# Tuning an antibody against a bacterial ferredoxin

The surface this antibody covers is a patch of helices and loops on a bacterial ferredoxin. It is rich in aspartate and glutamate, with a few basic residues along one helix and a loop lined with serine and asparagine.

Target sequence: MSHHLTEAVKACITACDECATECGNCFTHMVGKESSNDCPACCIECAAMCRMCADAMARNSPFQKEICALCAKICDWCAEQCDAHDMDHCKRCAEACRRCAEACRSMGG

Starting antibody Fv: VH: QVQLVQSGAEVKKPGASVKVSCKASGYDFTKFNLHWVRQAPGQGLEWMGRINPKSGYAKYAPRLQDRVTMTRDTSTSTVYMELSSLRSEDTAVYYCASFGDFGDYWGQGTTVTVSS VL: DVVMTQSPLSLPVTLGQPASISCKSSQSLLSYRGFTDLNWFQQRPGQSPRRLIYQVSNLEPGVPDRFSGSGSGTDFTLKISRVEAEDVGVYYCLQTLNNQYLFGQGTRLEIK

The two are predicted to dock like this:
């Protein structure tokens, strides 16, 4: 039986954790400010999903493919919302969300 | 003060490429997305794409994505838009612009004429 | 695909009279937080465009208060309470929801 926490799985977990962190930071900087789109509300959705996804992969969940597929979809949406803003925290969040989505797509097939 | 200054007019033949520059000044170049918008003679505005000058990430209008490339040079605070395989319908004024969270700024426009 | 439709395409107006320009979207532009990024741009003859209104109803600094924007969902309106000679030009709505930057086809305002 092969070791589940391969380097690929660990890299995906790291991408999800970084995404959750940048989404949390973006939310904190945006709360109480006007926004032209769903940022920062999308950041709450994305951070929660990324934490769930990382945990599912760490446990070798029988549902991790479906969870990663949904995570990639939510991260793509969040990246699009945040990338429309000029603020540095939004740009960092968008980049982290893109990295996470790409990693999760490779896990969910 | 914020300024976006574009390169001069171009005359091209069908099938050629054109590269228009947009030099930004008066602010931190890496902070604002820059958009390219074109306007054919007597026609409306068409969004072509935008670039994040810090990362170089660009998003293009689907109709143009096969022919347009946007790049930047952070050392000169300049964004470039290159359009390949030119056709007569690409004759237009090409604008660079920043219209986002921090205000509305437009270049003076660059006329590109595609004729045989 | 979202389609933005302006009406009228040509709007002759008598100086000092009101003008109204419609912009309609084929899909709702309402975001999760209840914001709508529907913008209005003006292009005077021979000039670059400039933004007049952002997020439906907010005026850019330096735009006269005779300009106003309203609407929600799919239906949006730009109004000029009293048209002045400097208002001649073409007006465009722009929506940016989901990074889909789509202009309306434009409304040409002229003094008759």
């Amino acid at each position: 039986m092969s070791h589940h926490l391969t380097e690929a799985v660990k890299a995906c977990i790291t991408a999800c954790d970084e995404c959750a962190t940048e989404c949390g930071n973006c939310f904190t900087h945006m709360v109480g400010k006007e926004s032209s789109n769903d940022c920062p509300a999308c950041c709450i959705e994305c951070a929660a999903m990324c934490r769930m996804c990382a945990d599912a992969m760490a446990r070798n969940s029988p549902f991790q493919k479906e969870i990663c597929a949904l995570c990639a979809k939510i991260c793509d949406w969040c990246a699009e919302q945040c990338d429309a803003h000029d603020m540095d925290h939004c740009k960092r969040c968008a980049e982290a969300c893109r990295r996470c989505a790409e990693a999760c797509r490779s896990m969910g097939g | 003060q914020v300024q976006l200054v574009q390169s001069g007019a171009e005359v091209k033949k069908p099938g050629a490429s054109v590269k228009v520059s947009c030099k930004a000044s008066g602010y931190d170049f890496t902070k604002f997305n820059l958009h390219w918008v074109r306007q054919a003679p007597g026609q409306g505005l068409e969004w072509m794409g935008r670039i994040n000058p810090k990362s170089g990430y660009a998003k293009y209008a689907p109709r143009l994505q096969d022919r347009v490339t946007m790049t930047r040079d952070t050392s000169t605070s300049t964004v470039y838009m290159e359009l390949s395989s030119l056709r007569s319908e690409d004759t237009a004024v090409y604008y660079c612009a920043s219209f986002g969270d921090f205000g509305d700024y437009w270049g003076q426009g660059t006329t590109v004429t595609v004729s045989s | 695909d979202v389609v933005m439709t302006q009406s009228p395409l040509s709007l002759p107006v008598t100086l000092g009279q009101p003008a109204s320009i419609s912009c309609k979207s084929s899909q709702s532009l309402l975001s999760y937080r209840g914001f709508t990024d529907l913008n209005w741009f003006q292009q005077r003859p021979g000039q670059s465009p400039r933004r007049l209104i952002y997020q439906v109803s907010n005026l850019e600094p330096g735009v006269p208060d005779r300009f106003s924007g309203s609407g929600s969902g799919t239906d949006f309106t730009l109004k000029i309470s009293r048209v002045e000679a400097e208002d001649v030009g073409v007006y465009y709505c722009l929506q940016t929801l989901n990074n889909q930057y789509l202009f309306g086809q434009g409304t040409r305002l002229e003094i008759k």

Residues are numbered sequentially along each chain, without an antibody numbering scheme. All structures and outcomes here are computed predictions, and no binding has been measured.

At the start, the heavy chain covers the target from E80 to R98, while the light chain mainly meets the S35–A41 stretch. Each candidate is built on the current lead and compared with it.

## 1. Heavy-chain F32L

Heavy-chain F32L is predicted to improve binding. In CDR-H1, leucine rests against target D86 just as phenylalanine did, so the contact does not need a ring. Heavy-chain N52 gains hydrogen bonds to target D83 and K91, suggesting that the smaller side chain lets nearby polar groups settle. This candidate becomes the current lead.

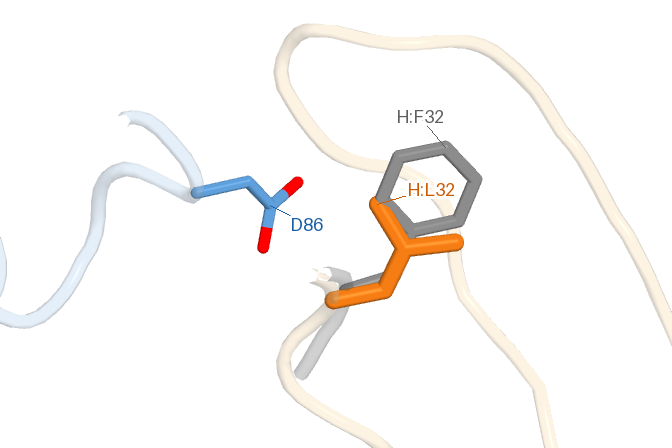
Heavy-chain F32L beside target D86, with the old side chain in gray, the new one in orange and target residues in blue. Here and below, any dashes link polar atoms that lie close in one sampled model; the text goes by what most predictions agree on, which may be fewer bonds.

## 2. Heavy-chain S55N

With heavy-chain S55N, predicted binding is weaker. The CDR-H2 serine only grazes target E95. Asparagine also comes near D83 and R98 but forms no hydrogen bond, so its extra size appears to buy nothing. Serine stays.

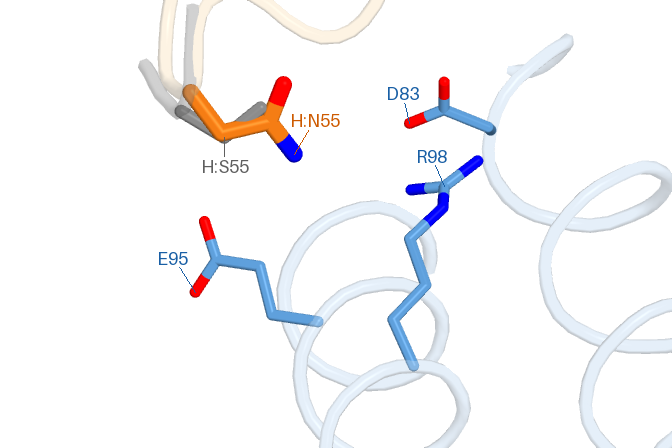
Heavy-chain S55N with target D83, E95 and R98.

## 3. Heavy-chain F102L and light-chain D37S

Heavy-chain F102L with light-chain D37S leaves predicted binding essentially unchanged. In CDR-H3, leucine keeps the phenylalanine's contact with target D86 but loses M87. In CDR-L1, serine touches target S36 as aspartate did. Both may be tolerated, or their effects may cancel, and neither is kept.

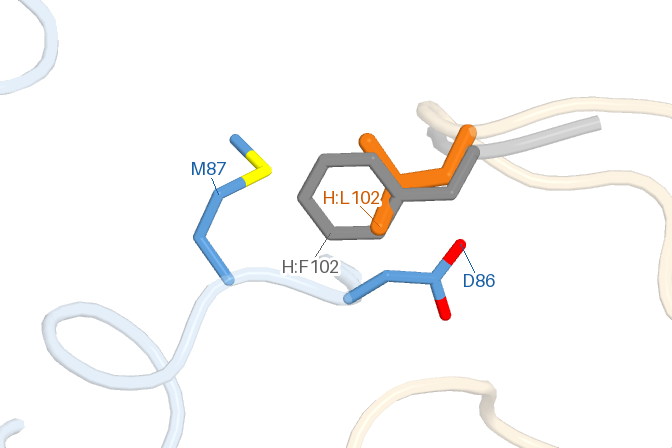
Heavy-chain F102L with target D86 and M87.

## 4. Heavy-chain G100S and light-chain Y101F

Heavy-chain G100S with light-chain Y101F brings a large predicted loss. The complex cannot be modelled reliably, although the original residues only brush the target: the CDR-H3 glycine at D86, the CDR-L3 tyrosine at A84. Either could help shape its loop, but the pair does not reveal which matters. Both mutations are dropped.

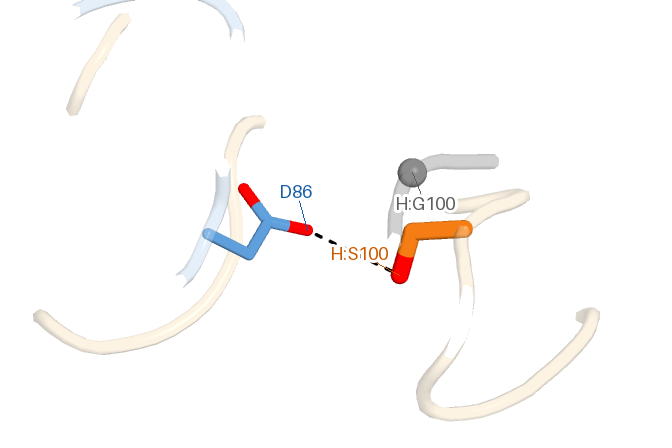
Heavy-chain G100S near target D86.

## 5. Heavy-chain S55F and light-chain D37Y

Together, heavy-chain S55F and light-chain D37Y are predicted to impair binding. The phenylalanine lies against target K91 and E95, and the tyrosine adds a hydrogen bond to the backbone of target S35. However, heavy-chain D101 loses its bond to the D86 backbone, and light-chain S31 its bond to D38. The added bulk may displace these existing contacts, and the lead stands.

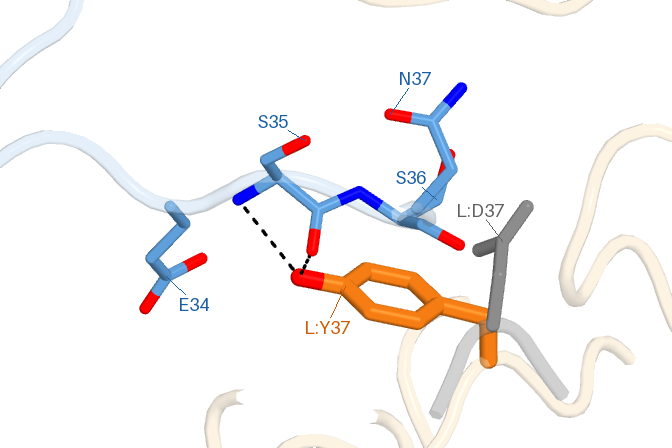
Light-chain D37Y with target E34, S35, S36 and N37.

## 6. Heavy-chain D101S

Predicted binding is reduced by heavy-chain D101S. This CDR-H3 aspartate sits close to target D86, so removing its charge might seem helpful. But it also hydrogen-bonds to H85 and the D86 backbone and touches M87, whereas serine merely skims D86. Those contacts apparently outweigh any repulsion, and the mutation is discarded.

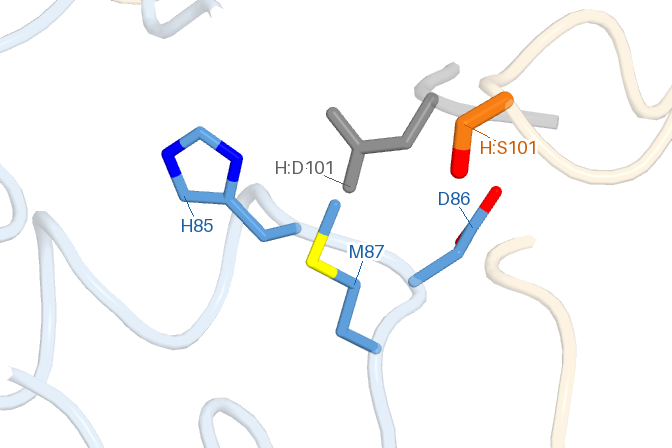
Heavy-chain D101S with target H85, D86 and M87.

## 7. Heavy-chain L32V

Heavy-chain L32V makes no clear difference to predicted binding. The shorter valine only just reaches target D86 and K91. Heavy-chain N52 loses its hydrogen bond to K91 while the backbone of heavy-chain F102 gains one to D86, possibly an even trade. Leucine remains.

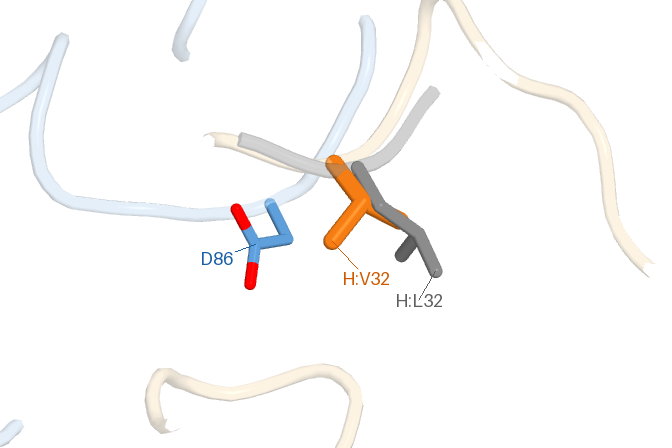
Heavy-chain L32V beside target D86.

## 8. Heavy-chain L32H/Y57F and light-chain F35L

For heavy-chain L32H/Y57F with light-chain F35L, predicted binding is much weaker. In the lead, the leucine meets target D86, the tyrosine meets R98, and the phenylalanine lightly touches S35, N37 and D38. The candidate has no dependable modelled arrangement, so the loss cannot be traced to one mutation. None is retained.

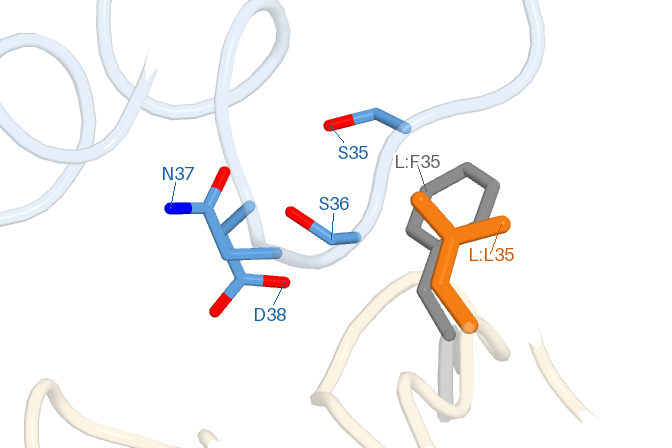
Light-chain F35L, laid onto the earlier design's pose, with target S35, S36, N37 and D38.

## 9. Heavy-chain N52Y and light-chain N58L/Y101N

Predicted binding holds about level with heavy-chain N52Y and light-chain N58L/Y101N. The new CDR-H2 tyrosine exchanges hydrogen bonds to target D83 and K91 for a bond to D88 and packing against K91. On the light chain, L58 cannot keep the hydrogen bond to target E34, and N101 makes no lasting contact. Gains and losses may balance, and the lead stays as it is.

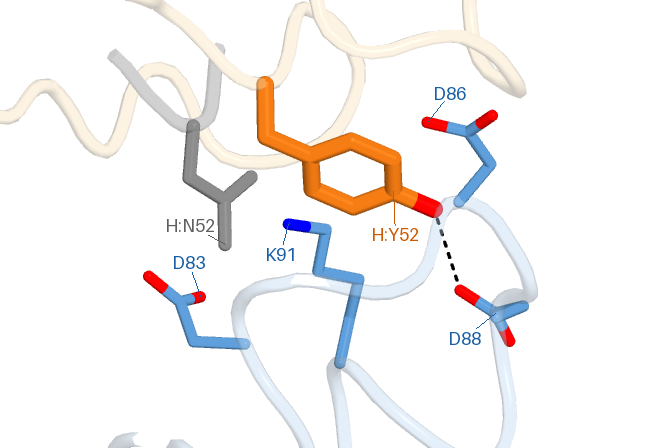
Heavy-chain N52Y with target D83, D86, D88 and K91.

## 10. Light-chain N99S

Light-chain N99S gives a predicted gain. The CDR-L3 asparagine hydrogen-bonds to target E80, while serine only brushes E80 and A84, so local contacts do not explain the result. A smaller residue may let the heavy chain seat better: its T30 backbone now bonds to target K91, and its Y57 meets D83. This is the new lead.

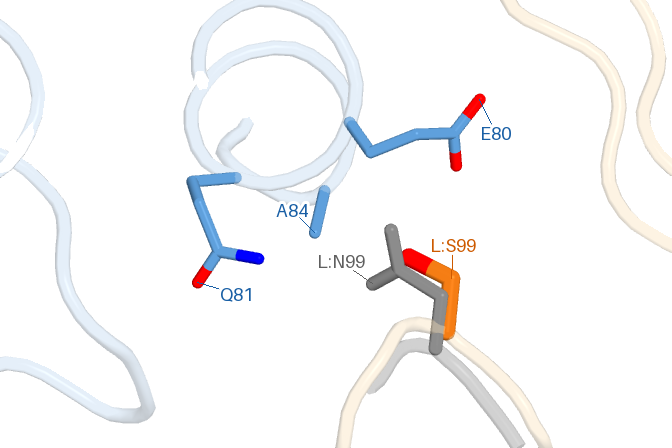
Light-chain N99S with target E80, Q81 and A84.

## 11. Heavy-chain L32Y/D101S and light-chain F35L

Heavy-chain L32Y/D101S with light-chain F35L is predicted to impair binding severely. No trustworthy complex emerges. The mutations replace side chains that meet target H85–M87 and the S35–D38 loop, disturbing both regions at once. D101S was already unfavorable alone, and F35L also featured in candidate 8, which makes it a suspect without isolating it. The lead is unchanged.

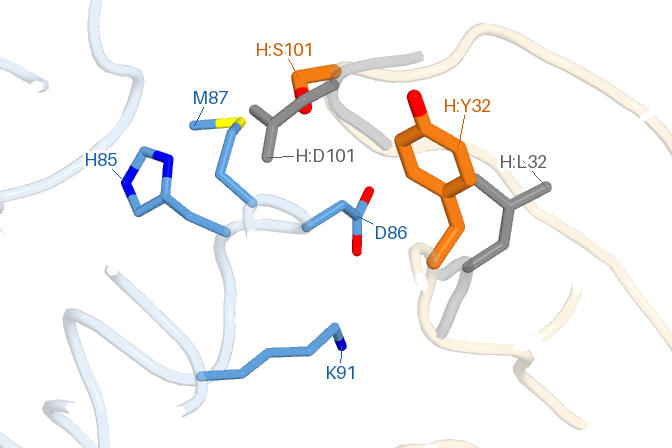
Heavy-chain D101S and L32Y with target H85, D86, M87 and K91.

## 12. Light-chain S31N

With light-chain S31N, predicted binding is about the same. In CDR-L1, serine's hydrogen bond to target D38 gives way to an asparagine bond to the N37 backbone. Light-chain Y32 gains a bond to target E45, but the heavy-chain contacts added in candidate 10 disappear. This looks like an even exchange, and it is not adopted here.

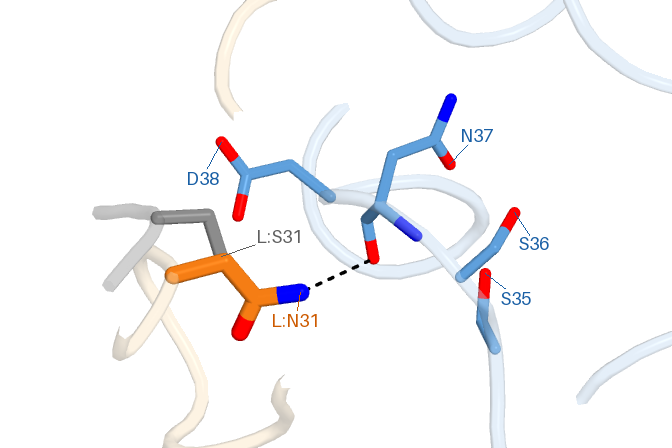
Light-chain S31N with target S35, S36, N37 and D38.

## 13. Heavy-chain D101E and light-chain R33N

Predicted binding is stronger with heavy-chain D101E and light-chain R33N. Glutamate preserves most of aspartate's contacts with target H85–M87, despite still lying near the negative charge of D86. In CDR-L1, arginine was touching target D38 and A41 without forming a salt bridge. Asparagine adds hydrogen bonds to the backbone of N37 and C39, a good use of an amide beside a loop, and light-chain Y32 gains a bond to E45.

Neither mutation is tested alone, so they share the credit, and both enter the lead.

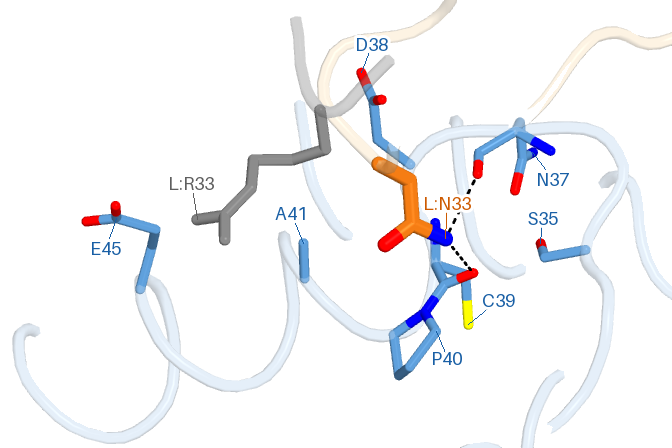
Light-chain R33N with target S35, N37, D38, C39, P40, A41 and E45.

## 14. Light-chain Y32R

Light-chain Y32R results in a predicted loss. Arginine forms salt bridges with target D38 and E45, as one might expect on an acidic surface. Yet it gives up tyrosine's packing against A41 and W77, and the backbones of light-chain residues 32 and 33 both lose their hydrogen bonds to D38. In this setting, charge pairing does not seem to repay the poorer fit, so tyrosine stays.

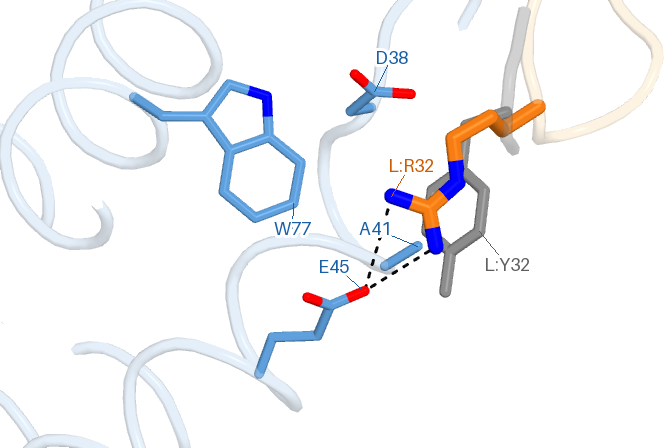
Light-chain Y32R with target D38, A41, E45 and W77.

## 15. Light-chain Y32R/Q55V

Light-chain Y32R/Q55V is predicted to weaken binding. Arginine touches target D38 but forms no salt bridge, and tyrosine's other contacts are lost. In CDR-L2, glutamine skims target E34–S36, while valine reaches only E34. Since Y32R is unfavorable alone, valine need not be the cause. The pair is set aside.

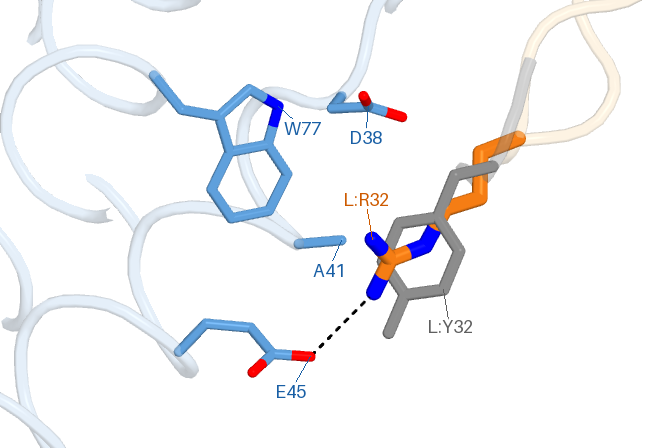
Light-chain Y32R with target D38, A41, E45 and W77.

## 16. Heavy-chain Y57F and light-chain Y101R

Predicted binding drops sharply with heavy-chain Y57F and light-chain Y101R. Phenylalanine keeps the contact with target R98 and adds D83, while arginine finds no steady partner. Heavy-chain N52 loses its hydrogen bonds to D83 and K91, though these changes hardly explain so large a loss. Each position was also mutated in an earlier, strongly unfavorable candidate, but never alone. Both tyrosines are kept.

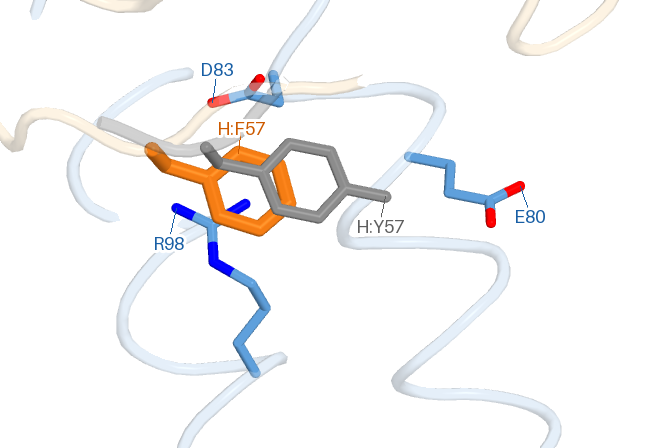
Heavy-chain Y57F with target E80, D83 and R98.

## 17. Light-chain S31N/Y32R/T36S

Light-chain S31N/Y32R/T36S is predicted to improve binding. Where serine had only slight contact, N31 hydrogen-bonds to the backbone of target S35 and N37. R32 forms a salt bridge with E45 while preserving the W77 contact and the backbone bond to D38, both lost in candidates 14 and 15. Position 36 has no steady target contact before or after.

S31N alone was neutral on an earlier lead and Y32R alone was unfavorable, so the neighboring changes may help position the arginine. The role of T36S is unresolved. All three are carried forward.

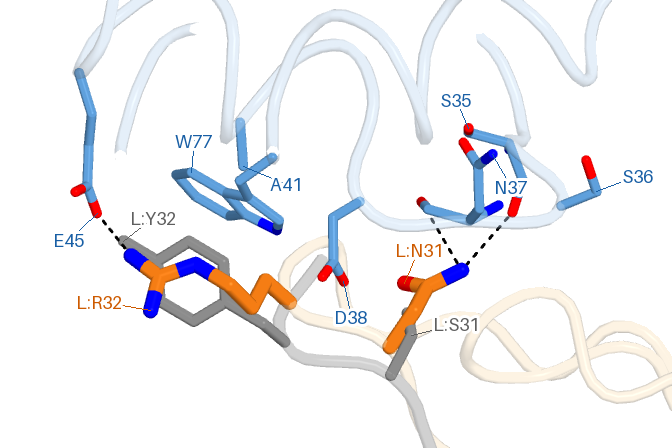
Light-chain Y32R and S31N with target S35, S36, N37, D38, A41, E45 and W77.

## 18. Heavy-chain G100L

Heavy-chain G100L greatly reduces predicted binding. Leucine makes fuller contact with target D86 than glycine does, but heavy-chain N52 and K54 lose contacts with K91, and heavy-chain E101 loses M87. Read alongside candidate 4, this suggests that CDR-H3 needs glycine's small size or backbone freedom here. Glycine stays.

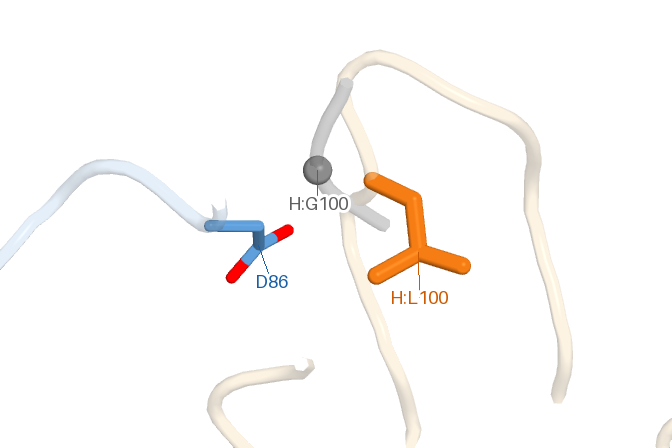
Heavy-chain G100L beside target D86.

## The resulting design

Candidate 17 is the best overall, with a confidently modelled interface and much stronger predicted binding than the starting antibody. It carries heavy-chain F32L/D101E and light-chain S31N/Y32R/R33N/T36S/N99S.

Final sequence: VH: QVQLVQSGAEVKKPGASVKVSCKASGYDFTKLNLHWVRQAPGQGLEWMGRINPKSGYAKYAPRLQDRVTMTRDTSTSTVYMELSSLRSEDTAVYYCASFGEFGDYWGQGTTVTVSS VL: DVVMTQSPLSLPVTLGQPASISCKSSQSLLNRNGFSDLNWFQQRPGQSPRRLIYQVSNLEPGVPDRFSGSGSGTDFTLKISRVEAEDVGVYYCLQTLNSQYLFGQGTRLEIK

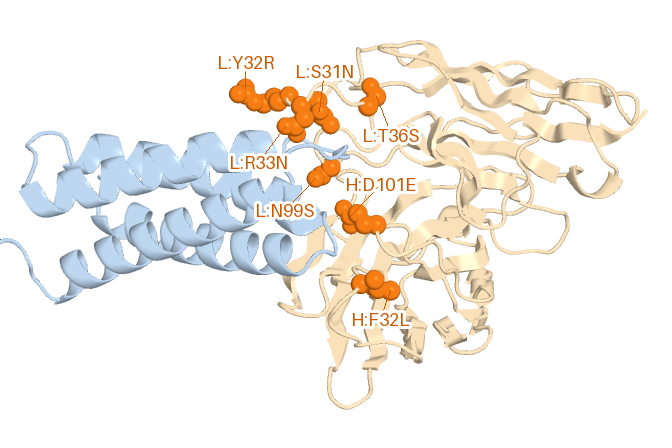
The whole final complex, with the target in pale blue, the antibody in pale orange and side chains that differ from the start as orange spheres.

## What this target wants from a binder

Around target H85–M87, the predictions favor a compact aliphatic residue at heavy-chain 32, glycine at 100, and an acidic side chain at 101 that can hydrogen-bond to H85 and the D86 backbone. Heavy-chain F102 covers D86 and M87. Nearby, heavy-chain N33 and N52 bond to target D83 and K91, while heavy-chain K54 and K59 pair with D88 and E80.

Along target S35–A41, the favored design presents amides at light-chain 31 and 33 to the target's backbone. Arginine at light-chain 32 pairs with E45 and rests against W77, but is favored only with the accompanying CDR-L1 changes. Near target E80, serine is preferred to asparagine at light-chain 99.

The predictions argue against adding a side chain at heavy-chain 100 or trimming heavy-chain 101 to serine, and against enlarging heavy-chain S55. Replacing heavy-chain Y57, light-chain F35 or light-chain Y101 calls for caution, though that evidence comes only from combinations. Even on this acidic surface, added positive charge is favored only where the surrounding packing and hydrogen bonds largely survive.